Ranked variants of a minibinder against a Methylobacterium mobilization protein

Target, the mobilization protein: MSPDDKINGLTTLSARHGEMIARLSEAQSDVAAKQVALQMAVRFVAGILRGIDSDHYRHQLGGFLAMLEDALTRDDPDSDLARRVLDTVKATLEPEEDEDA

Starting binder, 94 residues: SEAEEAELEGLDPVEKAILRALFAQKREAARVQIRLIRGIKDFVAEQEPSEEAEALAEYFSEAIEYLEANPEHAQDVYEEVAAEFLEFLIRQAQ

This is the structural model for those sequences.
């Protein structure tokens, strides 16, 4: 096998790997866009619900977050992914403290 | 899984290694999402009893079973679970 044949083979593989990377990057961007859209939609509706009865919203949210934390951490308390999920739910649903103070 | 093995067919060792790592990451994410759905189901079950709450808890149980068998679909299932849960919360506020 000549050096030119090896170079052509590696060039072909590099192009295939570049295409795979581009495909994965596009899928990741699509997921990120969906996440932003859903988070904004949930925050919008949560804001409406909080406006109806802020004390009830805070009480229900507290119970919900406690049950989520228990479910997410019971079997694997060191899961970094589970902790990030819980933090994201809090950031989406909890009102800004400065406005409520 | 059979779908995962089919995607690996014809790929070189580097491509296989990348996809296998991606499959493992998706399985881990699915396990966390299953725990999240269980927490949501438990919360709905603790609310005032209703036919709506019972039907929703059953739907979430079905989603968990589906995810246990099909972890590669975790994002789509999660989006539907989150949407149904939000609609439930909206109706509870009315």
């Amino acid at each position: 096998m000549s050096p030119d044949d090896k170079i052509n083979g590696l060039t072909t593989l590099s192009a295939r790997h570049g295409e795979m990377i581009a495909r994965l990057s596009e899928a990741q961007s699509d997921v990120a866009a969906k996440q932003v859209a859903l988070q904004m939609a949930v925050r919008f509706v949560a804001g409406i619900l909080r406006g109806i009865d802020s004390d009830h919203y805070r009480h229900q949210l507290g119970g919900f977050l406690a049950m989520l934390e228990d479910a997410l951490t019971r079997d694997d308390p060191d899961s970094d992914l589970a902790r990030r999920v819980l933090d994201t739910v809090k950031a989406t649903l909890e009102p800004e403290e400065d406005e409520d103070a | 899984s059979e779908a995962e093995e089919a995607e690996l067919e014809g790929l070189d060792p580097v491509e296989k290694a990348i996809l296998r790592a991606l499959f493992a990451q998706k399985r881990e994410a699915a396990r966390v999402q299953i725990r999240l759905i269980r927490g949501i189901k438990d919360f709905v079950a603790e609310q005032e009893p209703s036919e709506e709450a019972e039907a929703l808890a059953e739907y979430f149980s079905e989603a968990i079973e589906y995810l246990e068998a099909n972890p590669e679909h975790a994002q789509d299932v999660y989006e539907e679970v989150a949407a149904e849960f939000l609609e439930f919360l909206i109706r509870q506020a009315q």

The site is mostly helical and largely hydrophobic. The binder's helix 2 runs from target His17, Met20 and Leu24, past Leu81, Val85 and Leu72, to Phe64 and Met67, while its helix 4 meets target Val45 and Phe64. All structures and binding effects here come from computation, not experiment. Each mutant edits the baseline, the best binder so far.

1. In R35Y/E79D, the original Arg35 rests against target Leu72 and hydrogen-bonds to its backbone, while Glu79 has no steady partner. Would you expect these edits to help the binder engage the target? Result: No, they are predicted to hinder engagement, and the baseline stays. The mutant cannot be placed reliably on the target. Losing the hydrogen bond may matter, but neither edit is tested alone.

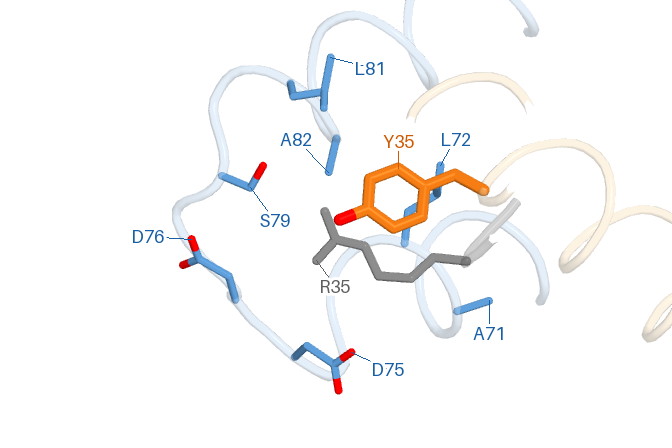
R35Y near target Ala71, Leu72 and Asp76, with the old side chain gray, the new one orange and target residues blue. These views use one predicted model apiece and draw its polar contacts as dashes; the text goes by what most predictions agree on, which may be fewer bonds.

2. G39Y replaces a helix 2 glycine that grazes target Met67, Leu68 and Ala71. With this edit, would the complex be more or less stable? Result: Far less stable, by prediction, so Gly39 stays. No dependable bound arrangement emerges. The helices probably approach too closely here to admit an aromatic ring.

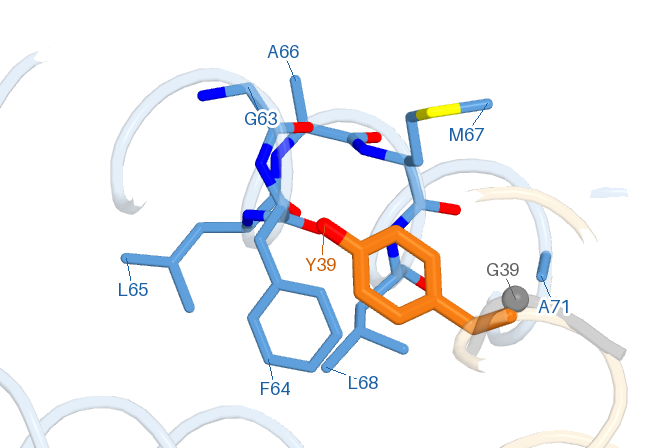
G39Y laid onto the earlier design's pose, near target Met67, Leu68 and Ala71.

3. F85G removes a helix 4 ring that lies against target Phe64. Is it an upgrade? Result: No, a predicted downgrade, and Phe85 stays. The mutant's placement is uncertain, but glycine presumably gives up the aromatic packing and may also loosen the helix.

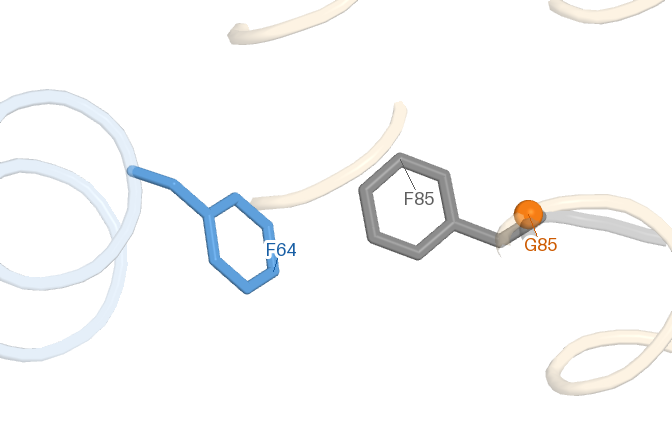
F85G beside target Phe64.

4. L22Y/E46S changes two helix 2 residues: Leu22 touches target Leu24, and Glu46 touches target Met67. In which direction, if any, does binding move? Result: Upward. Predicted binding improves, and both edits enter the baseline. Tyr22 and Ser46 keep the same partners, so the contacts do not explain the gain, and neither edit can take sole credit.

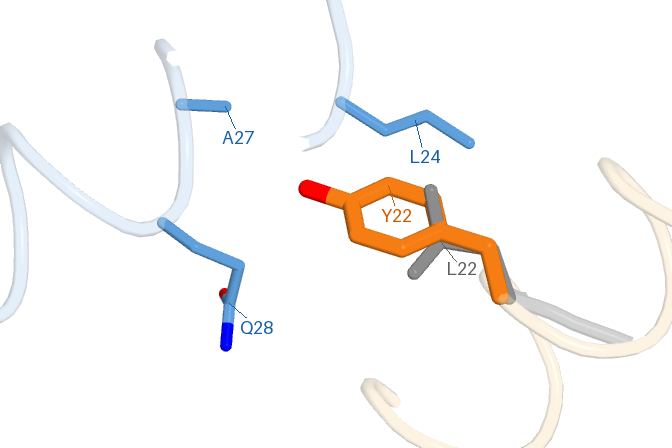
L22Y near target Leu24, Ala27 and Gln28.

5. I40F enlarges a helix 2 residue that sits against target Phe64. Is binding impaired? Result: No, it is predicted to be preserved, but with no gain Ile40 stays. Phe40 also meets target Phe64. Binder Tyr22 and Leu86 lose target Leu24 and Val45, respectively, and binder Asp42 nears the like charge of target Asp70. The larger ring may offset these costs.

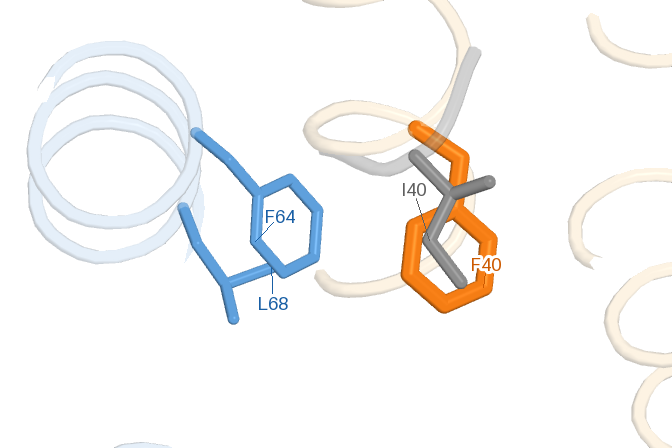
I40F near target Phe64 and Leu68.

6. Y22S/F85I replaces two rings, Tyr22 against target Leu24 and Phe85 against target Phe64. How does this alter the interaction? Result: The modelled interaction is diminished, and both edits are dropped. Neither new residue holds a steady contact, although binder Gln75 picks up target Val31. Lost hydrophobic packing is the likely cause, with each edit's share unknown.

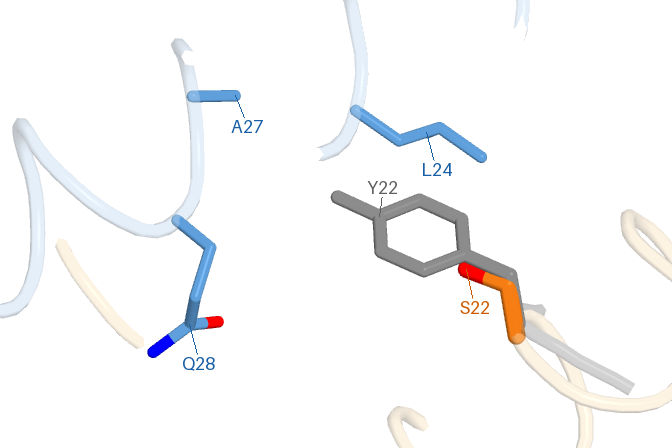
Y22S near target Leu24, Ala27 and Gln28.

7. F85W puts a larger ring where binder Phe85 meets target Phe64. Would you expect it to help engagement? Result: No, it is expected to hinder engagement, so Phe85 remains. Trp85 still reaches target Phe64, but binder Glu28 loses target Leu81 and binder Ile90 loses target Val45. Taken with F85G, this suggests a space suited to phenylalanine's size and shape.

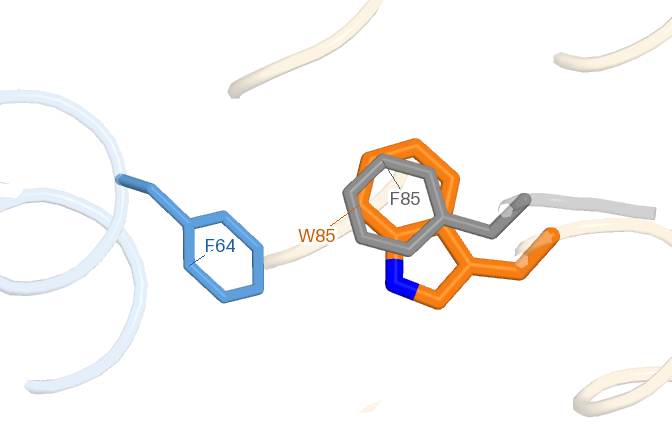
F85W beside target Phe64.

8. E28Y replaces a helix 2 glutamate that leans on target Leu81. Would the complex become more or less stable? Result: Less stable in the prediction, and Glu28 is retained. Tyr28 keeps that contact and adds a hydrogen bond to target Ser79, while binder Leu19 gains target Leu24. These added contacts leave the decline unexplained.

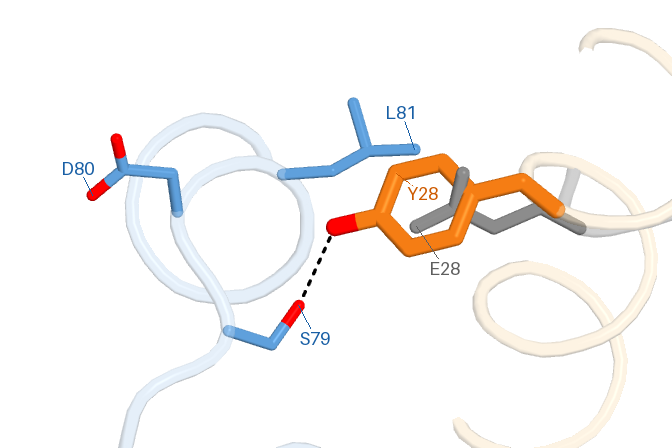
E28Y near target Ser79, Asp80 and Leu81.

9. L36A shortens a helix 2 leucine nestled against target Leu68, Leu72 and Val85. Is it an upgrade? Result: Yes, a predicted upgrade, and Ala36 joins the baseline. It only brushes target Leu68 and Leu72. Elsewhere, the backbone of binder Gly10 gains a hydrogen bond to target Arg16, and binder Phe43 gains contact with target Gln60. Leucine's particular shape may have kept the binder from settling well.

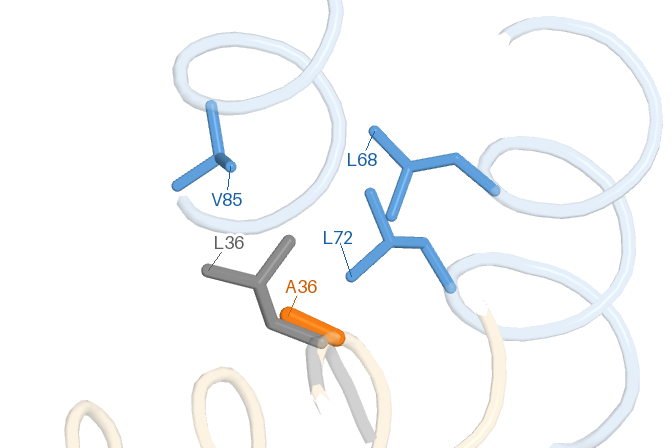
L36A near target Leu68, Leu72 and Val85.

10. D12L changes a loop aspartate that touches target Leu13 and His17 and hydrogen-bonds to the histidine. Which way, if any, does binding shift? Result: Downward. Computed binding deteriorates, so Asp12 stays. Leu12 keeps only target Leu13, and binder Gly10, Val14 and Ile18 lose target Arg16, His17 and Met20, respectively. New links from binder Glu7, Leu11 and Glu15 to target Arg23, Arg16 and His17 apparently do not compensate. The aspartate's hydrogen bond, which a leucine side chain cannot make, probably positions this loop.

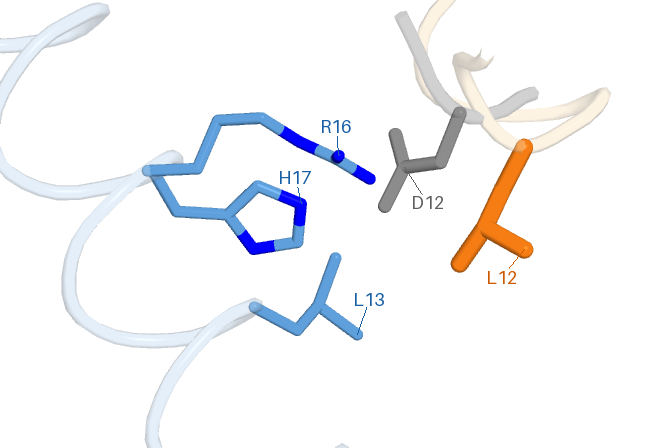
D12L near target Leu13, Arg16 and His17.

11. E7D shortens a helix 1 glutamate with no lasting target contact. Is binding impaired? Result: No, predicted binding is preserved, and the baseline is unchanged. Asp7 also lacks a steady partner, and keeping the charge likely makes this a mild edit. Binder Tyr22 loses target Leu24 without evident cost.

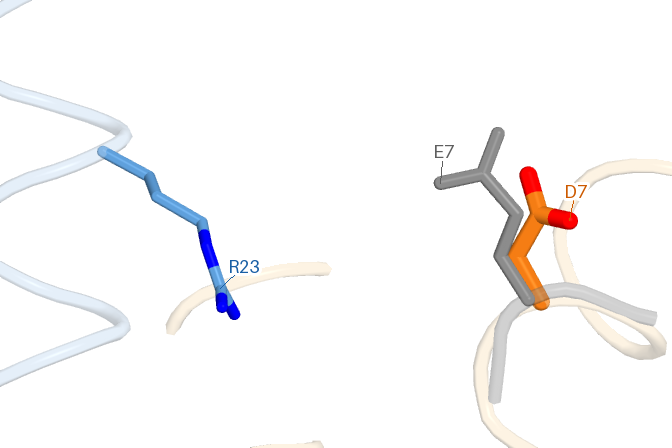
E7D with target Arg23.

12. A82V enlarges a helix 4 alanine that has no consistent contact with the target. How does it alter the interaction? Result: The modelled interaction is enhanced, and Val82 is carried forward. It reaches target Leu38, and binder Tyr78, Leu86 and Leu89 gain target Leu38, Val42 and Leu49, respectively. The added methyl groups seem to complete a hydrophobic strip along helix 4. That apparently outweighs losing the hydrogen bonds from binder Gly10 and Arg35 and the contact of binder Asp12 with target Leu13.

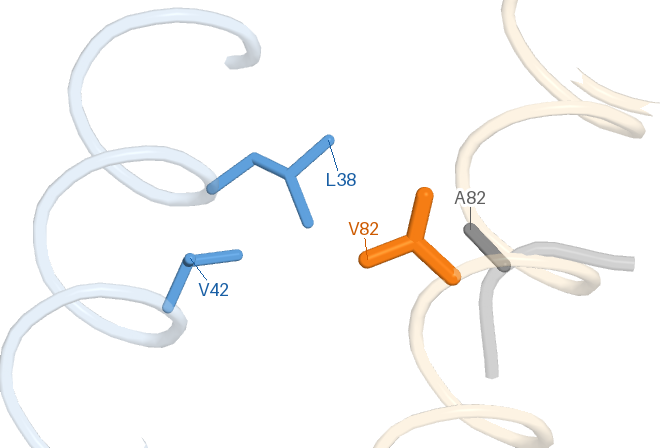
A82V near target Leu38 and Val42.

13. A36Y replaces the alanine that lightly touches target Leu68 and Leu72. Would you expect it to help engagement? Result: No, predicted engagement seems unaffected, and Ala36 stays. Tyr36 lies against target Leu68, Val85 and Val89 for no net gain. Since a large ring is tolerated, bulk alone is unlikely to explain why leucine fares worse than alanine.

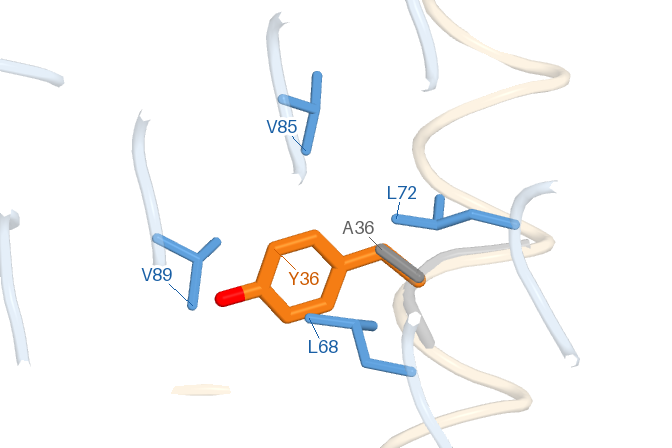
A36Y near target Leu68, Leu72, Val85 and Val89.

14. D12N/F85V alters binder Asp12, which hydrogen-bonds to target His17, and binder Phe85, which contacts target Phe64. Would the complex be more or less stable? Result: It is predicted to be far less stable, and neither edit is kept. Asn12 only skims target Leu13, Arg16 and His17, and Val85 has no steady partner. Nearby contacts rearrange, with binder Val14 losing target His17 and binder Glu15 gaining a hydrogen bond to it. Two separate anchors probably weaken together, though their contributions cannot be separated.

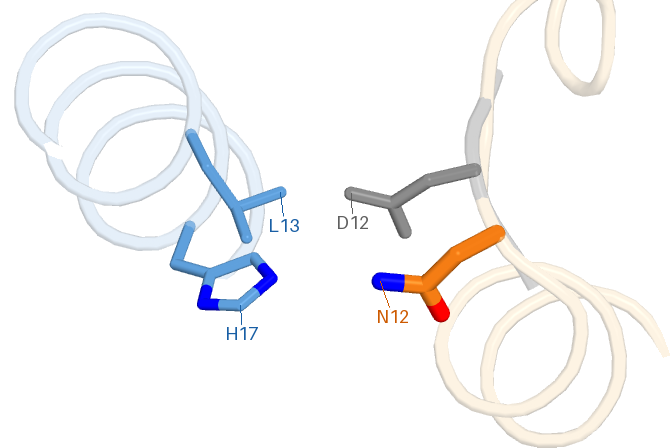
D12N near target Leu13 and His17.

15. G39A adds a methyl group where binder Gly39 just reaches target Met67, Leu68 and Ala71. Is it an upgrade? Result: No, more of a predicted sidegrade, so Gly39 remains. Ala39 rests on target Leu68, while binder Phe43 loses target Gly63 and binder Ser46 loses target Met67. The gap appears to admit a methyl group, though not tyrosine's ring.

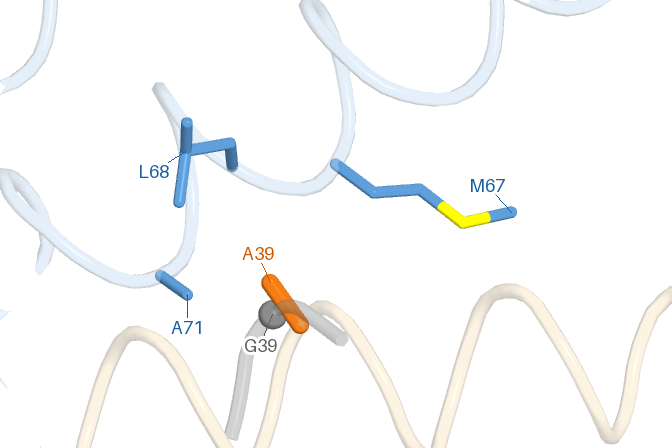
G39A near target Met67, Leu68 and Ala71.

16. Q75E puts a charge on a helix 4 residue in faint contact with target Val31 and Gln35. In which direction, if any, does binding move? Result: No directional change is predicted, and Gln75 stays. Glu75 merely grazes target Val31, so it is probably exposed enough for water to accommodate the charge.

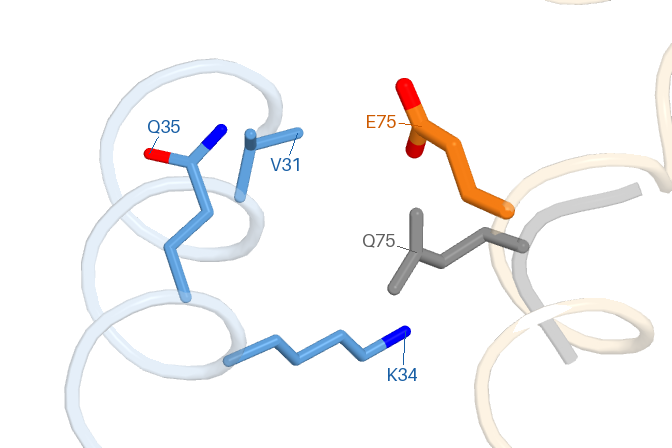
Q75E near target Val31, Lys34 and Gln35.

17. H73A trims a loop histidine with no regular target partner. Is binding impaired? Result: No, computed binding is preserved, and the baseline keeps His73. Ala73 likewise makes no steady contact, which probably explains the tolerance, although binder Tyr78 loses target Leu38.

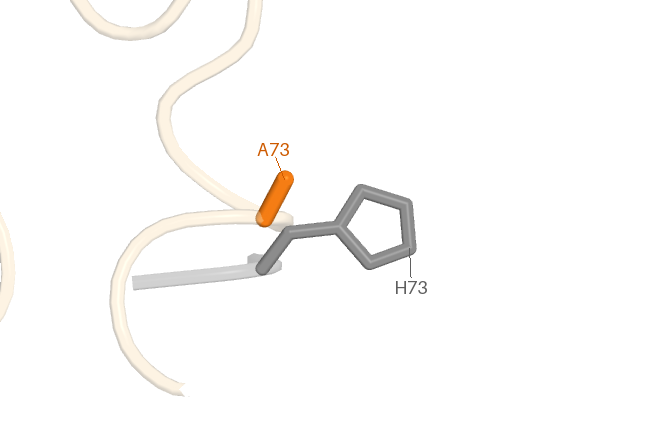
H73A, with no target residue close enough to be drawn.

The best design carries L22Y/L36A/E46S/A82V. It ranks far above the start in predicted binding, and its interface is modelled with confidence.

Final binder: SEAEEAELEGLDPVEKAILRAYFAQKREAARVQIRAIRGIKDFVASQEPSEEAEALAEYFSEAIEYLEANPEHAQDVYEEVVAEFLEFLIRQAQ

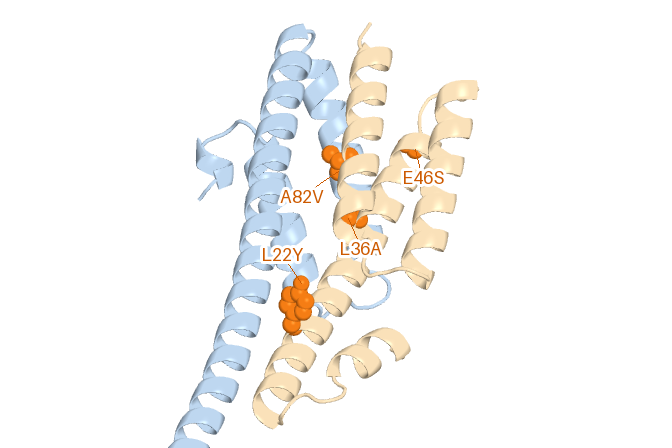
The final complex, with the target pale blue, the binder pale orange and side chains that differ from the start as orange spheres.

The predictions favor a binder that lays hydrophobic side chains along two helices and holds one end with polar contacts. On helix 4, they favor phenylalanine at 85 against target Phe64 and valine at 82 against target Leu38, with binder Leu86, Leu89 and Ile90 extending the strip over target Val42, Val45 and Leu49. In the loop, they favor aspartate at 12, hydrogen-bonded to target His17.

On helix 2, the preferred residues are glycine or alanine at 39, alanine or tyrosine over leucine at 36, and glutamate over tyrosine at 28, while isoleucine or phenylalanine serves at 40. Binder Tyr22 and Ser46 are supported only as a pair, as is keeping Arg35 and Glu79. The edits at binder positions 7, 73 and 75 make little difference. The predictions argue against a bulky ring at 39, a hydrophobic replacement at 12, and either shrinking or enlarging the ring at 85.